The target is an orphan protein from Pseudomonadota.

Target sequence: MDTLVNFKSEMFKPFLPDDSQVNPGVFGAELAFWISKKLAQKGIITSYPEYEDWGWYVEYCLDDNEYRLCCGNVESSQTEWQCFLEPYAKGFFDRNKAPIELARVLLNAVREVLEETDGIDDIKWSCR

Starting minibinder sequence: GVEEIYKKYRDELWELLEKDMKEKLDTKSEEELRYMLLKDRNRIYRKIKNDPELNKKEQKKIRDELKEEFKFEKVVEKLRQ

Structure prediction before any mutation:
Amino acid sequence: MDTLVNFKSEMFKPFLPDDSQVNPGVFGAELAFWISKKLAQKGIITSYPEYEDWGWYVEYCLDDNEYRLCCGNVESSQTEWQCFLEPYAKGFFDRNKAPIELARVLLNAVREVLEETDGIDDIKWSCR
Amino acid sequence: GVEEIYKKYRDELWELLEKDMKEKLDTKSEEELRYMLLKDRNRIYRKIKNDPELNKKEQKKIRDELKEEFKFEKVVEKLRQ
């Protein structure tokens, strides 16, 4: 199942002030806010976007299975974006990761959101 | 120590939120308010990243504690008091 999507868009250019940019050239907050709102409109409830030192994400939970939908840019680009699914992992060893197959509802919704939005181009799905 | 550094950043974040968010609770949408919270938190996260007294493990610990203490609903409740 394809769990990584790349696309191009000018919709998510950074608008946070410089003193709110924790890691220069690492973006994704605007994409994460936008996609969480679009997913909610399709009945897919996520957490609000959160920051980590590696990027931005929203969380999705289904039947005690937890996933992150990670959102970011490619190589400091402000027009090339990616989203990818990460099953929730705890501790040093990733035991009992949430099954990828159960996130199909989330990934199908992401596909629909990207395909139906004017201003999103060059959508390419792949495996991680 | 790390506890005193946490208290410093916690207090600074409350100052930012009281300045930027408190008087807008009744006039801005929830989405706008959540964005304001995230913006002020990121300002503090940037200071934490650049703090010479903290290693990366300590930086993450402080960010995680701030994330829990400054959940949106808790912030709104406290600012309304």
């Amino acid at each position: 199942m394809d769990t990584l999507v790349n696309f191009k868009s000018e919709m998510f250019k950074p608008f946070l002030p410089d003193d709110s940019q924790v890691n220069p050239g690492v973006f994704g907050a605007e994409l994460a806010f936008w996609i969480s709102k679009k997913l909610a409109q399709k009945g897919i409830i996520t957490s609000y976007p959160e920051y980590e030192d590696w990027g931005w994400y929203v969380e999705y939970c289904l039947d005690d299975n937890e996933y992150r939908l990670c959102c970011g840019n490619v190589e400091s680009s402000q027009t090339e974006w990616q989203c990818f699914l990460e099953p929730y992992a705890k501790g040093f060893f990733d035991r009992n990761k949430a099954p990828i197959e159960l996130a199909r509802v989330l990934l199908n919704a992401v596909r629909e959101v990207l395909e139906e939005t004017d201003g999103i181009d060059d959508i390419k799905w792949s495996c991680r | 120590g790390v506890e005193e550094i946490y208290k410093k950043y916690r207090d600074e974040l409350w100052e930012l939120l009281e300045k930027d968010m408190k008087e807008k609770l009744d006039t801005k949408s929830e989405e706008e308010l959540r964005y304001m919270l995230l913006k002020d938190r990121n300002r503090i996260y940037r200071k934490i990243k650049n703090d010479p007294e903290l290693n990366k493990k300590e930086q993450k610990k402080i960010r995680d504690e701030l994330k829990e203490e400054f959940k949106f609903e808790k912030v709104v409740e406290k600012l309304r008091q």

All structures and binding effects described here were computed rather than measured, and may be mistaken.

## K60H

The K60H mutant scored below the starting design. Lys60, on binder helix 3, had formed a salt bridge with target Glu52, and the mutant could not be placed reliably on the target. Histidine is shorter and mostly uncharged, so it probably could not maintain that pairing.

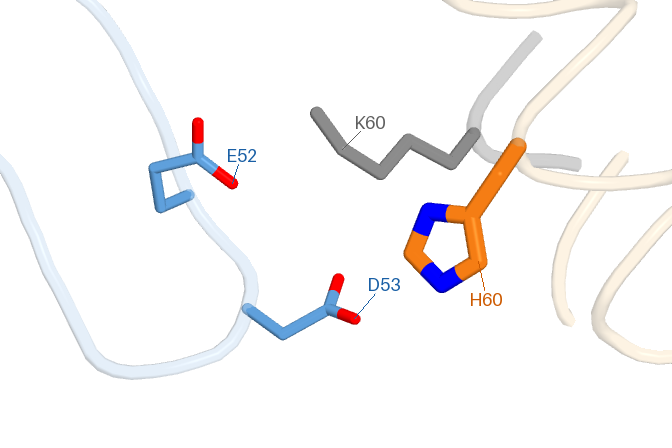
K60H beside target Glu52 and Asp53, with the old side chain gray, the new one orange and target residues blue. Dashes in these pictures mark polar contacts in a single prediction; the description keeps to bonds found in a majority of the models.

## R63Y

Predicted affinity decreased with R63Y. Arg63, a turn further along helix 3, had also paired with target Glu52. The mutant's binding mode was uncertain, but a neutral ring cannot supply that charge attraction.

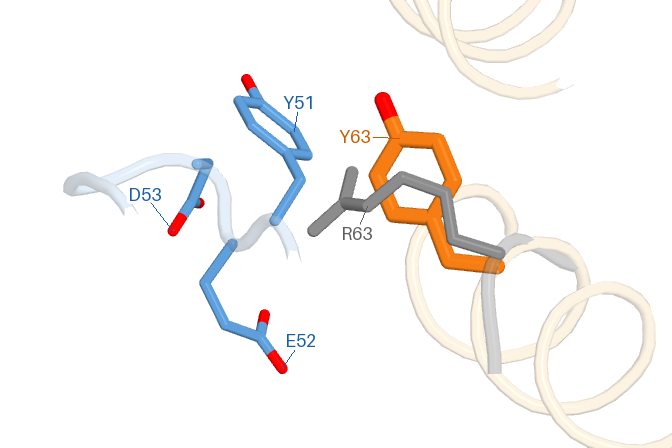
R63Y overlaid on the earlier pose, near target Tyr51, Glu52 and Asp53.

## Y35E

The calculation disfavored Y35E. On binder helix 2, Tyr35 had rested against target Phe15 and Leu16. No dependable pose emerged with glutamate, whose charge would probably be costly to bury against these hydrophobic residues.

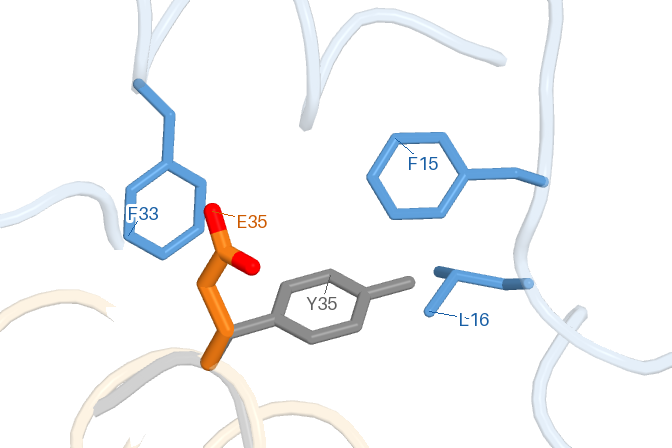
Y35E overlaid on the earlier pose, near target Phe15, Leu16 and Phe33.

## R46P

R46P was predicted to destabilize the complex. Arg46, on helix 2, had hydrogen-bonded to the target backbone at Asp18 and Gln21 while touching Asp19. Proline cannot donate such bonds and tends to break helices, and either effect could explain why the mutant had no clear placement.

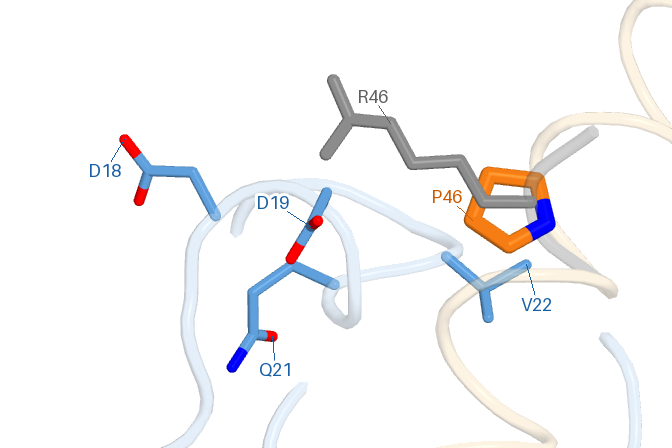
R46P overlaid on the earlier pose, near target Asp18, Asp19 and Gln21.

## Y35M

Y35M scored below the starting design. The contacts of binder Tyr35 with target Phe15 and Leu16 gave way to an uncertain interface. Methionine is nonpolar but flexible, which suggested that this patch needs more than hydrophobicity, perhaps a flat, rigid ring.

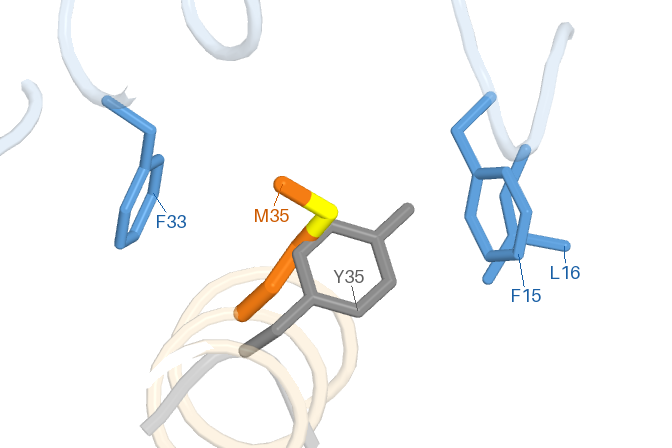
Y35M with target Phe15, Leu16 and Phe33.

## D64H

With D64H, predicted affinity decreased. Asp64, on helix 3, had sat close to the like charge of target Glu52, so removing it might have been expected to help. The mutant yielded no trustworthy pose, and the contacts did not explain the result.

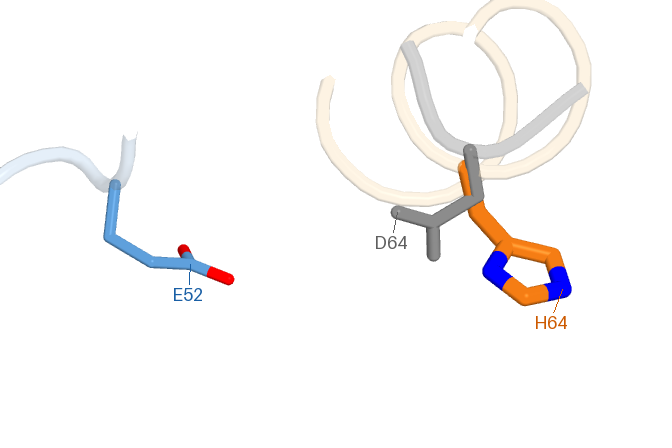
D64H beside target Glu52.

## R46K

R46K scored above the starting design and became the current lead. Lysine kept the hydrogen bonds to the target backbone at Asp18 and Gln21, still touched Asp19, and added contact with Val22. Its slimmer tip may have suited this loop while letting its hydrocarbon stem lie against the valine.

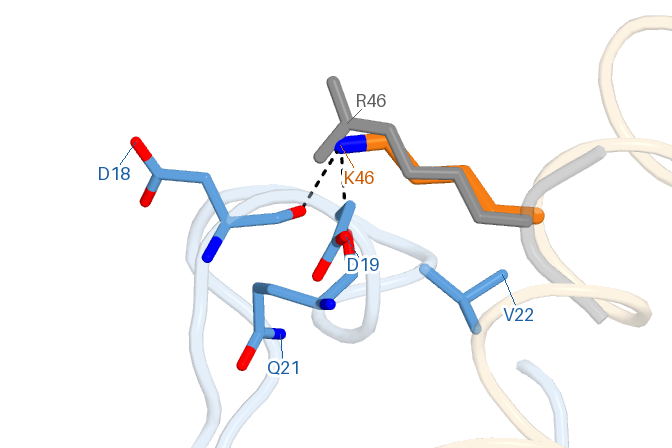
R46K with target Asp18, Asp19, Gln21 and Val22.

## R41H

R41H scored far below the current lead. Arg41, on helix 2, had made a salt bridge with target Glu50, whereas the mutant could not be positioned with confidence. Histidine likely lacked both the reach and the charge to replace it.

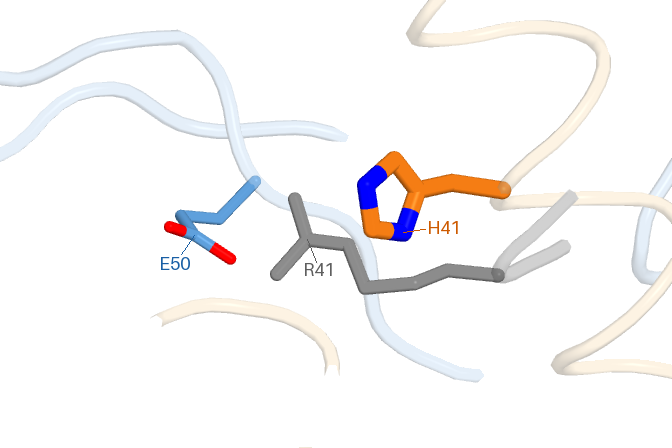
R41H beside target Glu50.

## L38A

Predicted affinity decreased sharply with L38A. Leu38, on helix 2, had nestled against target Phe33 and Trp56. The mutant's pose was unresolved, but a lone methyl group would probably leave a gap beside those rings.

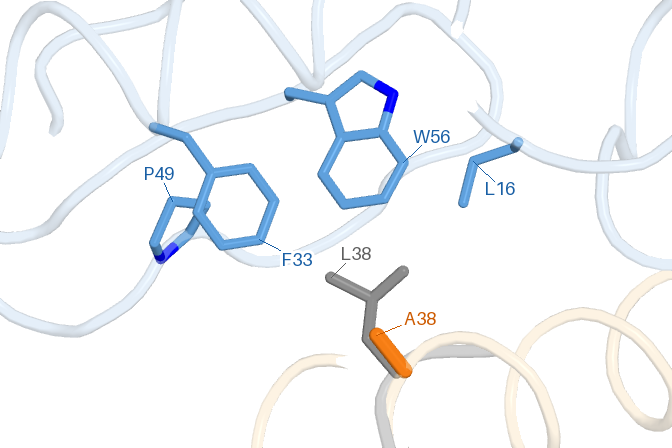
L38A overlaid on the earlier pose, near target Leu16, Phe33 and Trp56.

## N42E

The calculation strongly disfavored N42E. Asn42, on helix 2, had hydrogen-bonded to the backbone of target Ser20 and fitted against Ser20 and Val22. Glutamate, which gave no reliable complex, is longer, charged and unable to donate a hydrogen bond, all plausible liabilities here.

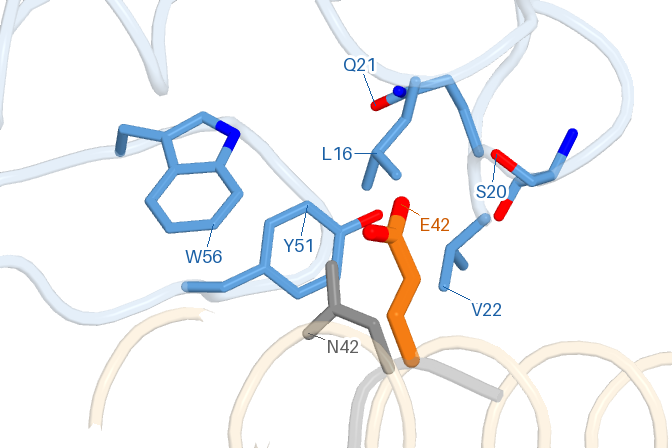
N42E with target Ser20, Val22 and Trp56.

## K46A

K46A was predicted to destabilize the complex. Alanine removed the binder amine that had bonded to the target backbone at Asp18 and Gln21, along with most of the stem touching Asp19 and Val22. Those losses may be why no convincing pose remained.

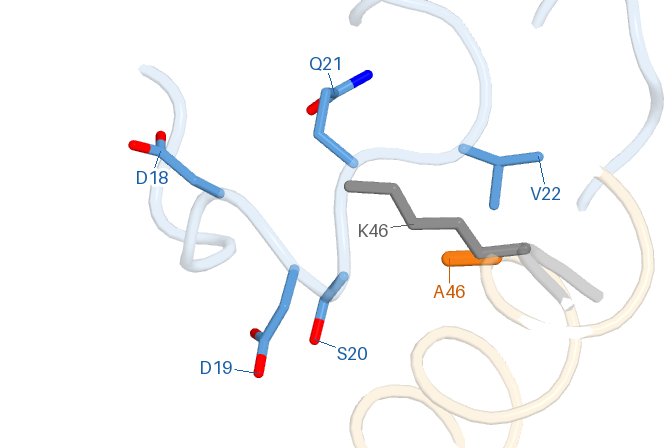
K46A with target Asp18, Asp19, Gln21 and Val22.

## N42S

The N42S mutant scored far below the current lead, and its placement was uncertain. Serine can donate a hydrogen bond but may be too short to reach the backbone of target Ser20 or fill the space by Val22. Together with N42E, this suggested that both the length and the amide of asparagine mattered.

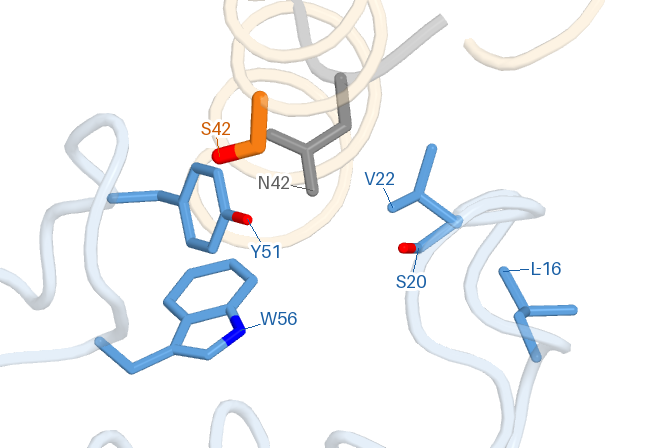
N42S with target Ser20, Val22 and Trp56.

## R41K

Predicted affinity increased with R41K, which joined R46K in the current lead. Lysine preserved the salt bridge to target Glu50. Elsewhere, binder Lys67 regained contacts seen in the starting design, touching target Glu50 and hydrogen-bonding to Tyr57. The smaller cation may have left it more room.

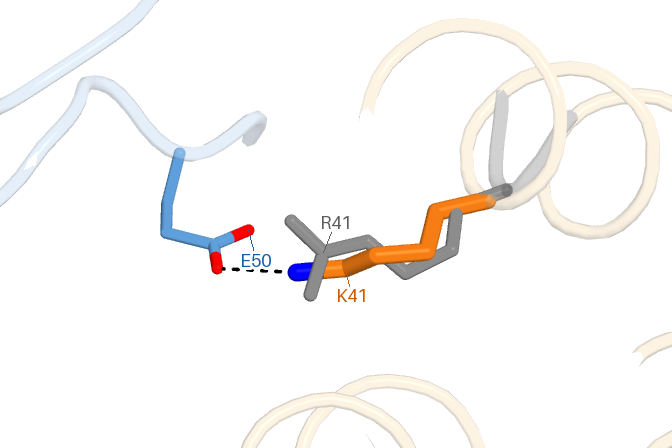
R41K beside target Glu50.

## Y35I

Y35I was disfavored by the calculation. In the current lead, Tyr35 had lain against target Phe15 and hydrogen-bonded to its backbone. Isoleucine touched target Phe33 instead, apparently too short to cover the surface reached by the ring.

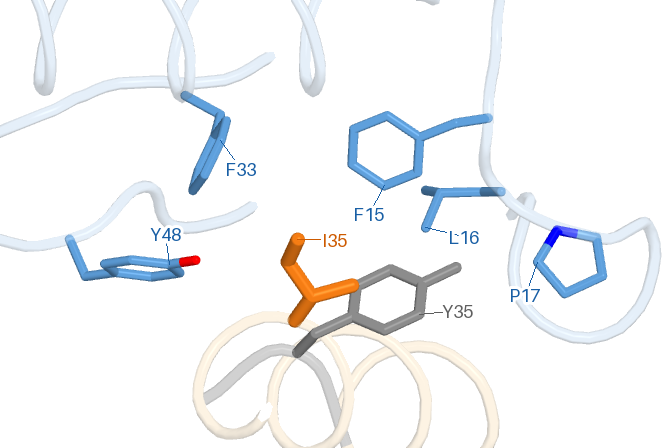
Y35I with target Phe15, Leu16 and Phe33.

## R63Y in a new background

Made alongside R41K and R46K, R63Y scored far below the current lead. Binder Arg63 had by then formed salt bridges with target Glu52 and Asp53 and leaned on Tyr51. Tyrosine again left the pose undetermined, and the larger penalty may have reflected arginine's wider role.

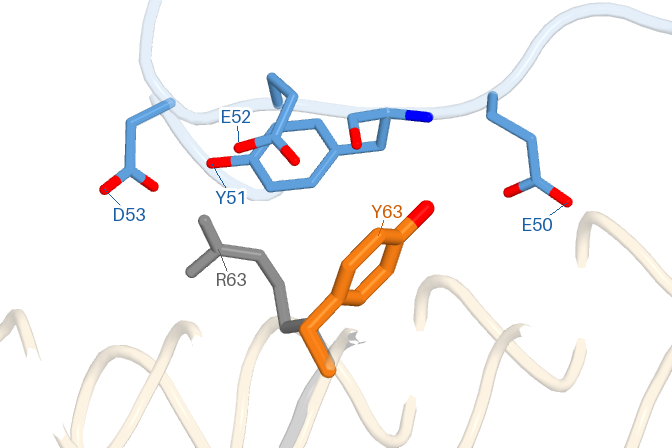
R63Y overlaid on the earlier pose, near target Glu50, Tyr51, Glu52 and Asp53.

## K49H

K49H was predicted to stabilize the complex and was carried forward. Lys49, on helix 2, had touched target Val22 and Asn23 and hydrogen-bonded to the latter, while histidine kept only the Val22 contact. Binder Tyr45 and Lys46 gained contact with target Val22 and Gln21, respectively, and binder Tyr35 lost its bond to the target Phe15 backbone. A closer fit along the loop may have outweighed the lost hydrogen bonds, though the contacts did not settle this.

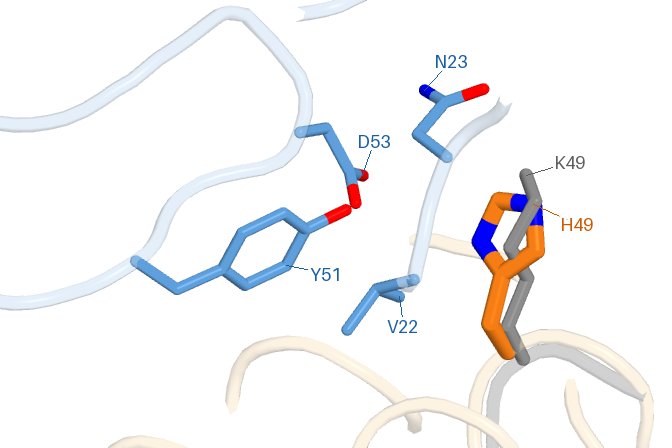
K49H with target Val22 and Asn23.

## Y35F

The calculation favored Y35F, and the mutation entered the current lead. Phenylalanine retained tyrosine's contacts with target Phe15 and Leu16, added Phe33, and made a hydrogen bond through its own backbone to target Tyr48. With the hydroxyl no longer bonded to the target, removing it probably let the ring settle further into the hydrophobic patch.

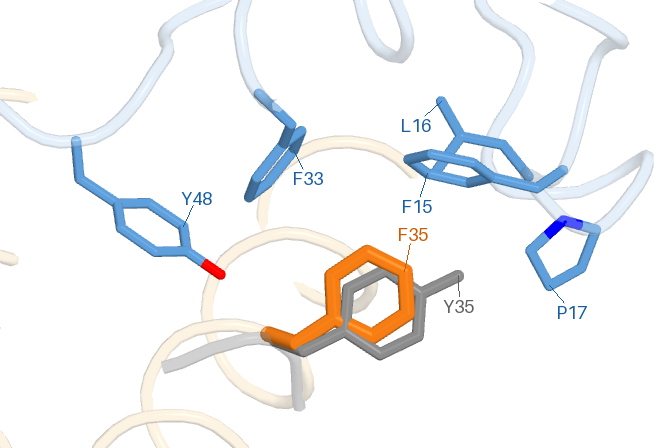
Y35F with target Phe15, Leu16, Phe33 and Tyr48.

## K46V

K46V decreased predicted affinity. Valine touched target Ser20 and Val22 but lost lysine's hydrogen bonds to the backbone at Asp18 and Gln21. Binder Asn42 also lost its bond to target Ser20. As with alanine and proline, a short nonpolar residue seemed a poor substitute for a long hydrogen-bond donor.

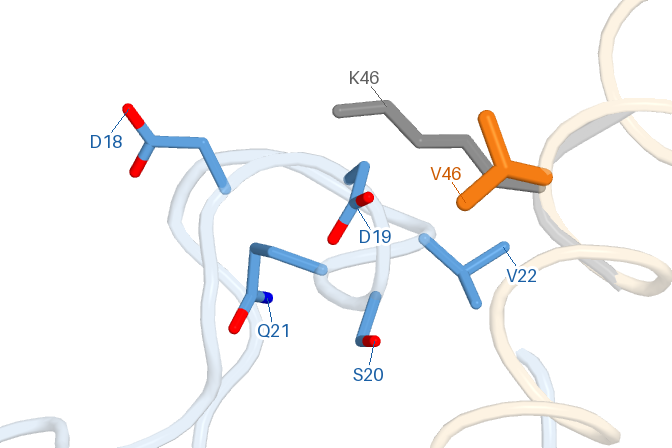
K46V with target Asp18, Ser20, Gln21 and Val22.

## K67F

K67F was predicted to destabilize the complex greatly. Lys67, on helix 3, had lain along target Glu50, paired with Glu52, and hydrogen-bonded to Tyr57 and the Tyr51 backbone. Phenylalanine can make none of those polar interactions, which likely explains the lack of a credible pose.

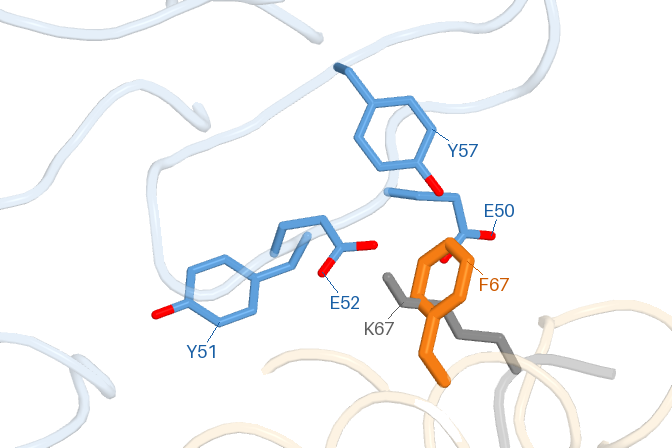
K67F with target Glu50, Tyr51, Glu52 and Tyr57.

## What the predictions favor

The best design combined Y35F, R41K, R46K and K49H. It scored far above the starting design, and its interface was predicted with confidence.

Final sequence: GVEEIYKKYRDELWELLEKDMKEKLDTKSEEELRFMLLKDKNRIYKKIHNDPELNKKEQKKIRDELKEEFKFEKVVEKLRQ

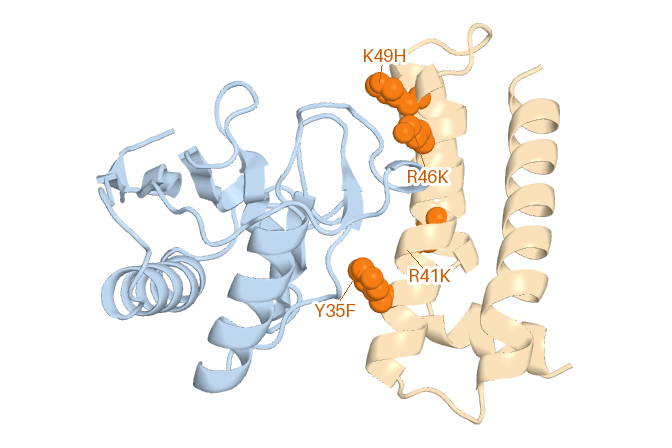
The final complex, with the target pale blue, the binder pale orange and the side chains changed by Y35F, R41K, R46K and K49H as orange spheres.

On binder helix 2, the predictions favored substantial nonpolar side chains against the target patch formed by Phe15, Leu16, Phe33 and Trp56. That meant an aromatic ring at position 35, preferably phenylalanine, and leucine at 38. Along the target loop from Asp18 to Asn23, they favored donors that reach the backbone, namely binder Asn42 and Lys46, with Tyr45 and His49 resting against target Val22.

Opposite the acidic target residues Glu50, Glu52 and Asp53, the preference was for long, positively charged side chains: binder Lys41, Lys60, Arg63 and Lys67. Lysine scored above arginine at both positions where they were compared, 41 and 46.

The changes to avoid were rings in place of the cations facing that acidic stretch, nonaromatic residues at 35, short side chains at 38 or 46, and glutamate or serine at 42. Histidine at 64 was also disfavored, even though it removed an apparent charge repulsion.